The target is a bacterial GlcNAc-PI de-N-acetylase.

Target sequence: MSTIVSFHAHPDDECIVSGGTLAAAHAEGHRTVLVVATRGELGEVAPGVLEEGETLAERRTGELLDAARILGIDRVEFLGYLDSGVVGAESNEADGSFWSADPEAAAERLAAILDSEEPDVLTVYDDHGGYGHPDHIQVHRVGHRAAALSGVPRVLEVTMNRDHIRNLLGRKPADAVRRSVRGMLPKNRLGRQMLRKLKVYAGPFGSPEEIITHAIDVSAWLGAKRAAMAAHASQIPADSWFLQLPDDAFAAAFGTEWYIDPSSPRAAGDGFIDSIWR

Starting minibinder sequence: MRLMLYFVLGLLDALIASILRDIYKKGASEQSEEDVEQVAKFFRNVFDFILLVATDGGVGSPEGKYFKEKFEKMLEKEVKKAEEKREKKRKAQ

Modelled complex:
Amino acid sequence: MSTIVSFHAHPDDECIVSGGTLAAAHAEGHRTVLVVATRGELGEVAPGVLEEGETLAERRTGELLDAARILGIDRVEFLGYLDSGVVGAESNEADGSFWSADPEAAAERLAAILDSEEPDVLTVYDDHGGYGHPDHIQVHRVGHRAAALSGVPRVLEVTMNRDHIRNLLGRKPADAVRRSVRGMLPKNRLGRQMLRKLKVYAGPFGSPEEIITHAIDVSAWLGAKRAAMAAHASQIPADSWFLQLPDDAFAAAFGTEWYIDPSSPRAAGDGFIDSIWR
Amino acid sequence: MRLMLYFVLGLLDALIASILRDIYKKGASEQSEEDVEQVAKFFRNVFDFILLVATDGGVGSPEGKYFKEKFEKMLEKEVKKAEEKREKKRKAQ
Repeated sequence: MSTIVSFHAHPDDECIVSGGTLAAAHAEGHRTVLVVATRGELGEVAPGVLEEGETLAERRTGELLDAARILGIDRVEFLGYLDSGVVGAESNEADGSFWSADPEAAAERLAAILDSEEPDVLTVYDDHGGYGHPDHIQVHRVGHRAAALSGVPRVLEVTMNRDHIRNLLGRKPADAVRRSVRGMLPKNRLGRQMLRKLKVYAGPFGSPEEIITHAIDVSAWLGAKRAAMAAHASQIPADSWFLQLPDDAFAAAFGTEWYIDPSSPRAAGDGFIDSIWR
Repeated sequence: MRLMLYFVLGLLDALIASILRDIYKKGASEQSEEDVEQVAKFFRNVFDFILLVATDGGVGSPEGKYFKEKFEKMLEKEVKKAEEKREKKRKAQ
């Protein structure tokens, strides 16, 4: 019996990046604890989804608890910070936002939970928070500091495998293909705005495969992972691209969960570690 | 190829949604409608090009027709969602 604490920024992050890991740990008889920094107050929601008088934070809390039940999570905790919003939003500096929180104070809140659970593994995010969301970066910073305060023996950074995603989208296109697509853009201010968006989505996110240490095969738990994703209905509606994937595409996208152990880099030519407990 | 086309659709969905959100952020106007038409034209051309490269026969092939239909439904959904959000903000004034 081992214990994992999985630390995330917003409700739904946990099932998308670690739902299979958490379901597998539960199925193997381990204790699973989920800590979420915010209640996702600044998420988008379609008109008419919320009931009269219901806040998005209330809805997302219920959805998270439903997802946690599906994944077999033993304990769910919130740190009590507010969603900071995307890079550059004014909400990044709002009182109570996770991004503006004193890192030491936030780490002390998390460390109190770590002290009570004495986990063998804490998971946080990689050092750029996936694609740079302020709250995801704070998870990385706060989580590592809290682990140092509590003496957690292993910290793993959940990441996306950049090379795997590139392979799913196809090989890097030839320069001629890229020039042809660029030539299709409107030759005006709109086209320049569109190009900036294309560059953001083509920019580096996740991590190069060579720095990734762990590849956790979660193919046996994709049913639980998909169901947990669907529980976040305000954020992942039934008609979303995520949930409309046929089984083989869903397995290709979500069947491996990737982690970095920053204390034990992988040597060139070595395979991945296939268990979070080593 | 089939897995690639599903993931390409997901990427295009996110891009289109982001671009349309920016267009309607400043309000509906004749220029906004023209901009939406230019965005739609661009992504149709890009997806037709992808299908030409990724399938035997492009848009005319059975696989091409299948994915083109999915693309067109996705594009229509994103345009409608952006218009509905803009209309709801206007009514709330």

All structures and changes in binding described here are computational predictions, not experimental observations.

## Round 1: K77R

The mutation K77R, in helix 3 of the binder, leaves predicted binding about the same. K77 forms a salt bridge with target D239, whereas arginine, despite its matching charge, only grazes that residue. The starting design remains the current lead.

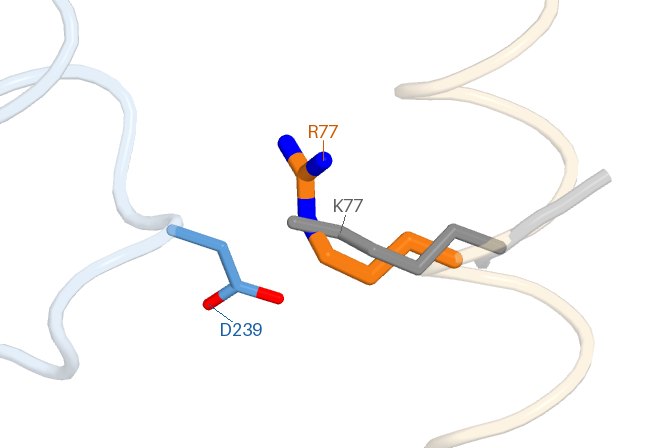
K77R beside target D239, with the old side chain in gray, the new one in orange and the target in blue. In every panel, a dashed line is a polar contact in that particular model; the text goes by what most predictions agree on, which may be fewer bonds.

## Round 2: F43H and N45S

With F43H and N45S in helix 2, predicted binding is much weaker. Histidine loses the marginal contact of F43 with target M194, while position 45 brushes target M184 as before. Elsewhere, binder F7 loses its packing against target L168 and A249, although other contacts form. The more polar histidine may unsettle the binder's own packing, but neither mutation is tested alone. Both are discarded.

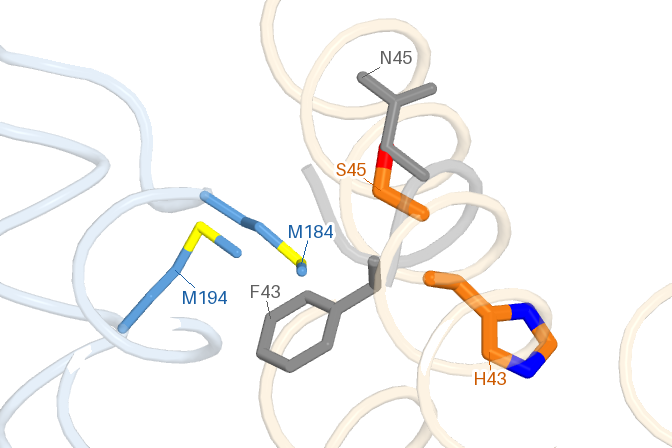
N45S and F43H with target M184 and M194.

## Round 3: M4T

M4T, near the start of helix 1, gives stronger predicted binding. Methionine lies against target L169 and G170. Threonine keeps the L169 contact and adds a hydrogen bond to the backbone of target L168. Its short side chain offers both a hydroxyl and a methyl group, which plausibly suits a spot where exposed backbone adjoins a leucine. M4T is carried forward.

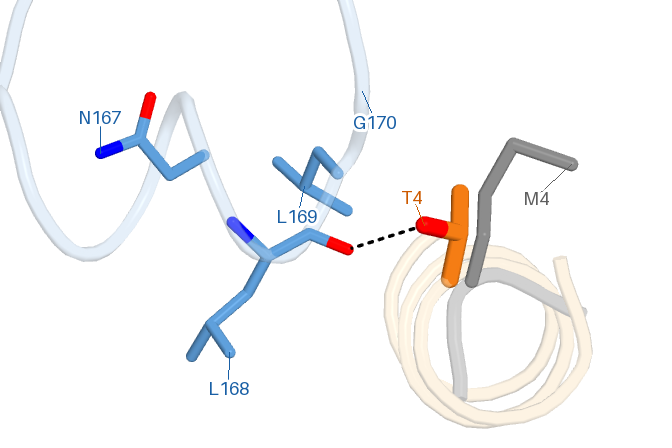
M4T with target N167, L168, L169 and G170.

## Round 4: G58N

Predicted binding is essentially unchanged by G58N, in a binder loop. Neither glycine nor asparagine makes a lasting contact with the target, so the added amide appears to have nothing to engage. The current lead keeps G58.

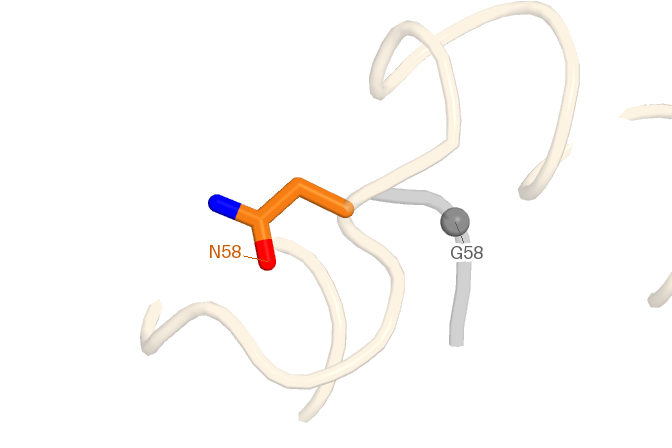
G58N, with the old binder overlaid on the new pose and no target residue near enough to draw.

## Round 5: G10A and L11M

Together, G10A and L11M in helix 1 make predicted binding much weaker. G10 scarcely reaches target W241, whereas alanine presses against W241 and F242. Position 11 trades target Y201 for L169. Meanwhile, target W241 loses its backbone hydrogen bond with binder Y6 and its packing with binder F7. The added methyl group may crowd this patch, though the methionine could also be responsible. Neither mutation is kept.

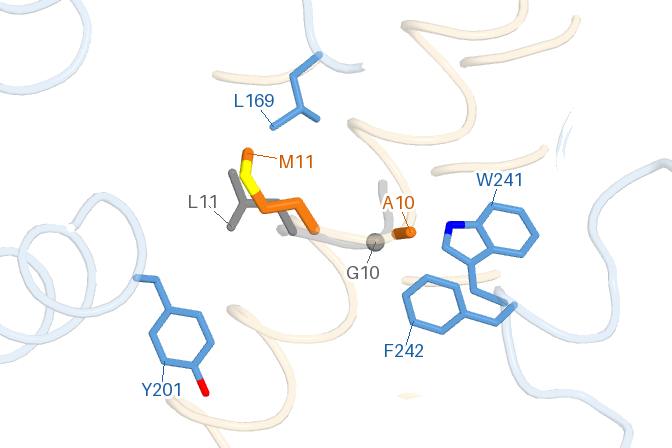
L11M and G10A with target L169, Y201, W241 and F242.

## Round 6: R2N, R21Y and V46F

This round combines R2N and R21Y in helix 1 with V46F in helix 2, and predicted binding is far weaker. In the current lead, R2 and R21 form salt bridges with target D248 and E44, respectively, and V46 lightly touches target V181 and M184. The variant cannot be placed reliably on the target, so its contacts are unknown. Losing two charge pairs or adding a bulky ring could each contribute. The set is dropped.

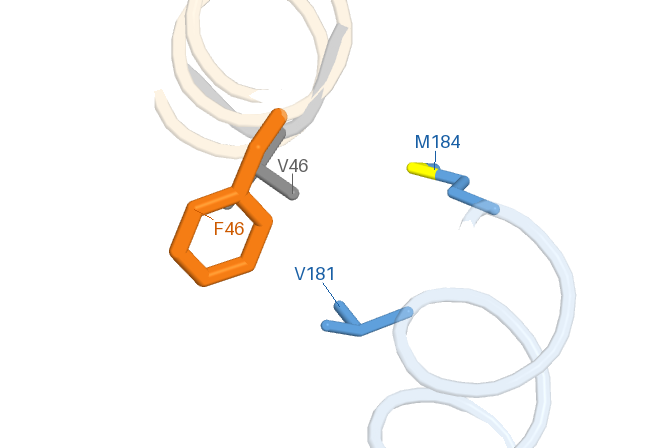
V46F near target V181 and M184, with the variant overlaid on the earlier design's pose.

## Round 7: L15I and D35N

L15I in helix 1 and D35N in helix 2 leave predicted binding level with the current lead. Isoleucine retains packing against target L198 and Y201 but not K197, and asparagine rests against target L190 as aspartate does. Both mutations preserve side-chain size, which may explain the tolerance. Neither is adopted.

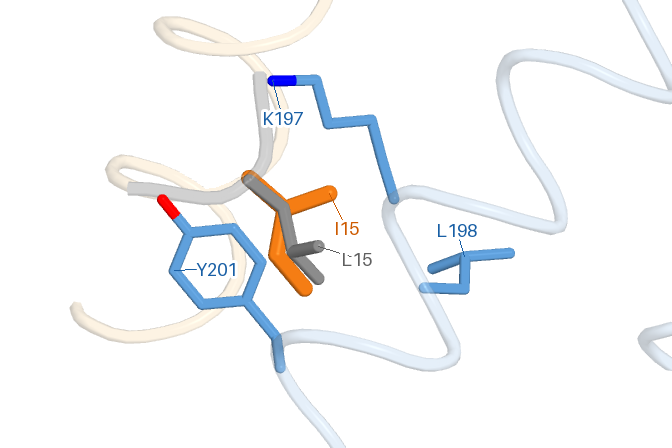
L15I with target K197, L198 and Y201.

## Round 8: F7L and I23Y

When helix 1 carries F7L and I23Y, predicted binding is much weaker. F7 fills a hydrophobic patch formed by target L168, W241, A249, A252 and A253, of which the smaller leucine reaches only L168. Tyrosine loses the contact of I23 with target L190, and the backbone hydrogen bond between binder Y6 and target W241 also disappears. The underfilled patch is a likely cause, although the two mutations are not separated. Both are rejected.

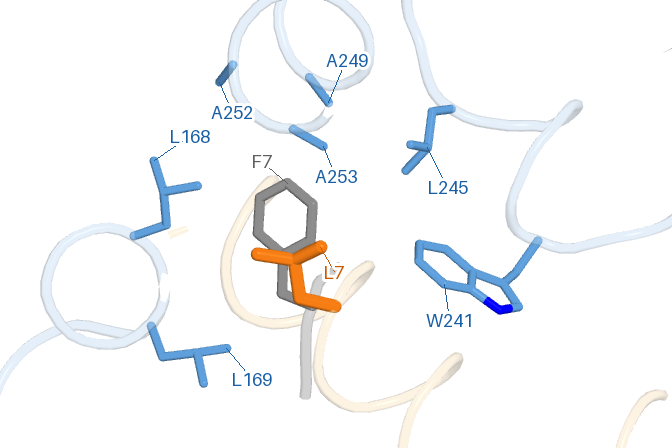
F7L with surrounding target residues, including L168, W241, A249, A252 and A253.

## Round 9: A14M, S18D, Q38A and K85M

A14M and S18D in helix 1, Q38A in helix 2 and K85M in helix 3 together yield stronger predicted binding. S18 already lies against target K197 and Y201 and hydrogen bonds to K197. Aspartate keeps that packing while forming a salt bridge with K197 and a hydrogen bond with Y201. Position 14 only skims target Y201, before and after.

The other mutations remove contacts: Q38A gives up a hydrogen bond to target N188 and most of its packing against P186 and L190, and K85M loses a salt bridge to target E44. A carboxylate that engages both a lysine and a tyrosine is a plausible source of the gain, but no variant isolates it. All four mutations enter the current lead.

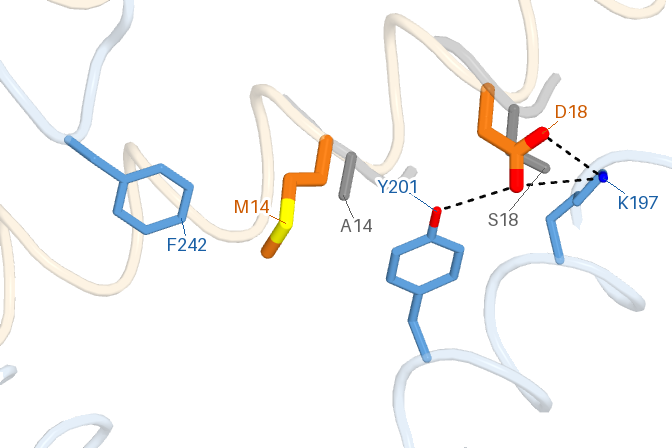
S18D and A14M with target K197, Y201 and F242.

## Round 10: T4S, L9I, L11F and D35N

With T4S, L9I and L11F in helix 1 and D35N in helix 2, predicted binding is weaker. Serine still touches target L169 but, despite its hydroxyl, lacks the hydrogen bond to the L168 backbone. Phenylalanine at position 11 keeps target Y201 and loses L169. Position 9 loses a faint contact with target W241, while position 35 stays against target L190. Binder R2 and L3 both disengage from target D248, suggesting that the start of helix 1 is less well seated. The current lead stands.

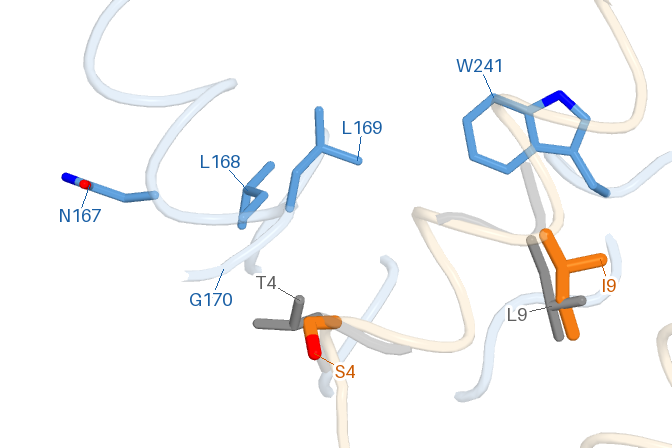
T4S and L9I with target residues N167 to G170 and W241.

## Round 11: T4S, M14P, K77R and M85K

Combining T4S and M14P in helix 1 with K77R and M85K in helix 3 makes predicted binding far weaker. Positions 4 and 77 lose their hydrogen bonds to the target backbone at L168 and D239, and binder R2 and L3 again let go of target D248. K85 restores the salt bridge to target E44, and P14 gains packing and a backbone hydrogen bond with target Y201. Proline tends to distort helices, so strain in helix 1 may compound the lost bonds. None of these mutations is retained.

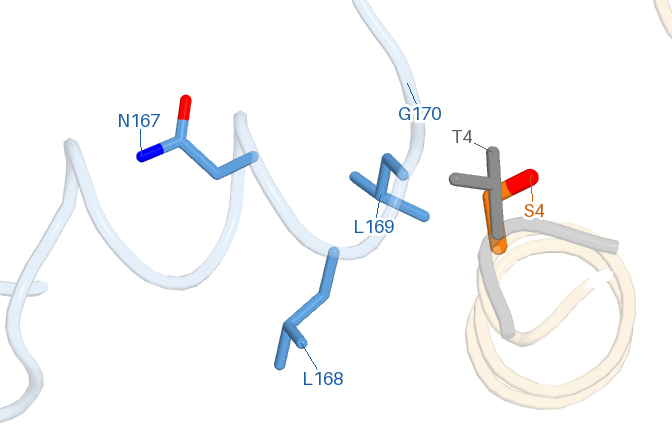
T4S with target N167, L168, L169 and G170.

## Round 12: D35S

On its own, D35S in helix 2 gives weaker predicted binding. Aspartate packs against target L190, which the shorter serine hardly reaches. Since asparagine keeps that contact in rounds 7 and 10, reach probably matters more than charge here. D35 stays.

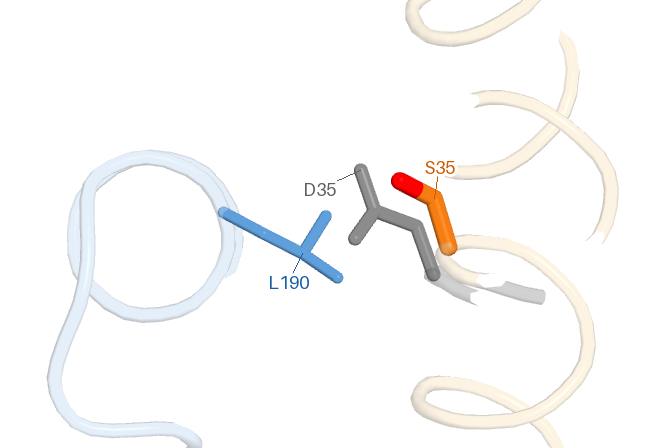
D35S beside target L190.

## Round 13: V8I and F49L

For V8I in helix 1 paired with F49L in helix 2, predicted binding is stronger. Position 8 remains at the fringe of target L169, and leucine at 49 meets target V177 and M184 just as phenylalanine does. Nearby, binder V46 gains packing against target V181. A smaller side chain may let helix 2 settle more closely, but the contacts do not clearly explain the gain. Both mutations are carried forward.

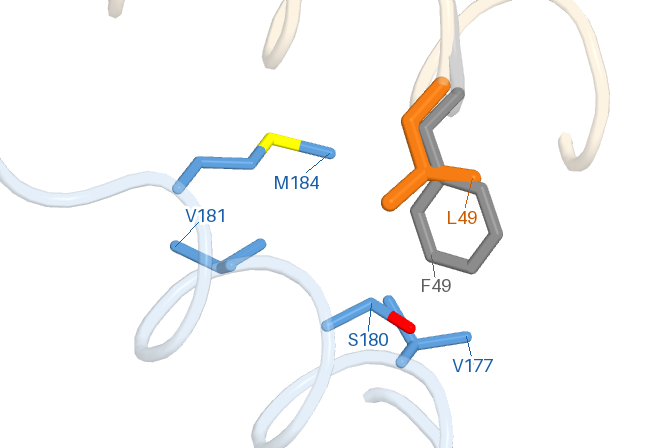
F49L with target V177, S180, V181 and M184.

## Round 14: K77R and K88A

K77R and K88A in helix 3 make no appreciable difference to predicted binding. Arginine turns a glancing contact with target D239 into packing and a hydrogen bond to its backbone. Alanine touches target P47, whereas K88 has no steady partner in the current lead. These extra contacts appear to add little, and both lysines stay.

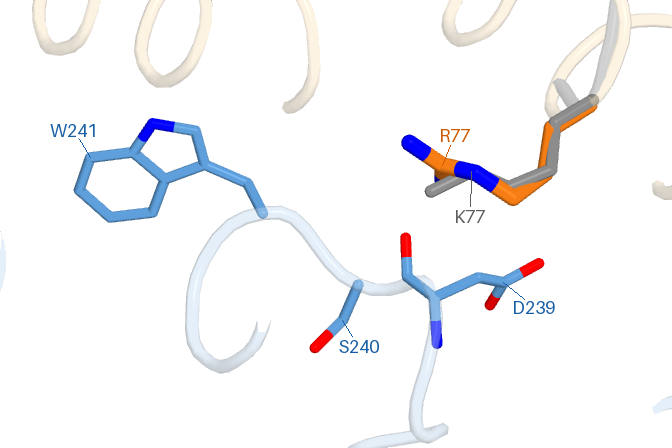
K77R with target D239, S240 and W241.

## Round 15: L9I, I23V and R86L

L9I and I23V in helix 1, with R86L in helix 3, produce stronger predicted binding. Position 9 goes from grazing target W241 to packing against it, valine largely withdraws from target L190, and position 86 has no stable target contact in either form. Binder Y6 and K70 also gain packing against W241 as F7 loses it, and binder Y24 gains a hydrogen bond to target E44.

Better enclosure of the tryptophan may help. However, L9I makes no such contact in round 10 and cannot be credited alone. All three mutations are kept.

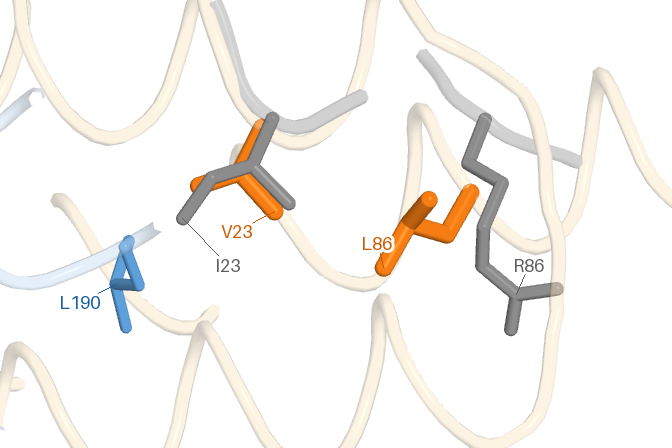
I23V and R86L, shown with target L190.

## The final design

The round 15 design is the best overall, with much stronger predicted binding than the start. It carries M4T, V8I, L9I, A14M, S18D, I23V, Q38A, F49L, K85M and R86L.

Final sequence: MRLTLYFIIGLLDMLIADILRDVYKKGASEQSEEDVEAVAKFFRNVFDLILLVATDGGVGSPEGKYFKEKFEKMLEKEVKKAEEMLEKKRKAQ

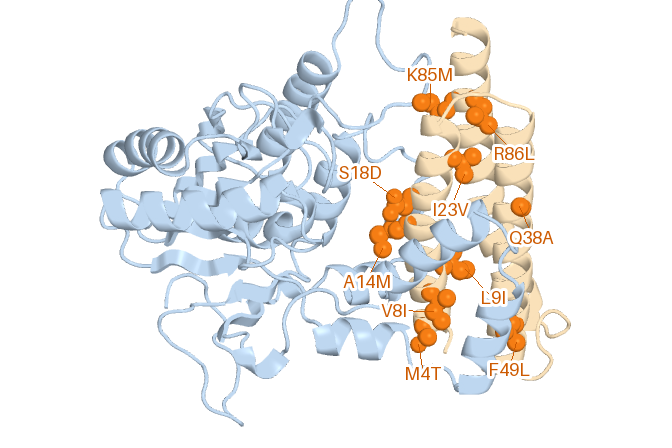
The final complex, with the target in pale blue, the binder in pale orange and side chains that differ from the start as orange spheres.

## What the target wants from a binder

The predictions favor a hydrophobic face on helices 1 and 2, supported by well-placed polar groups. On helix 1, they favor threonine at 4 for the backbone of target L168, tyrosine at 6 beside target W241, and phenylalanine at 7 against target L168, A249, A252 and A253. Aliphatic residues at 9, 11, 15 and 19 extend this face. On helix 2, V39, F42, V46 and L49 cover the target's nonpolar side chains between V177 and L198, and position 35 needs enough length to reach target L190.

The favored charges complement the target: binder R2 meets D248, R21 meets E44, and D18 and D22 both meet K197.

The predictions argue against serine at 35. They also suggest avoiding serine at 4, a smaller residue at 7, added bulk at 10, proline at 14, histidine at 43 and loss of R2 or R21, although each of these is tested only alongside other mutations.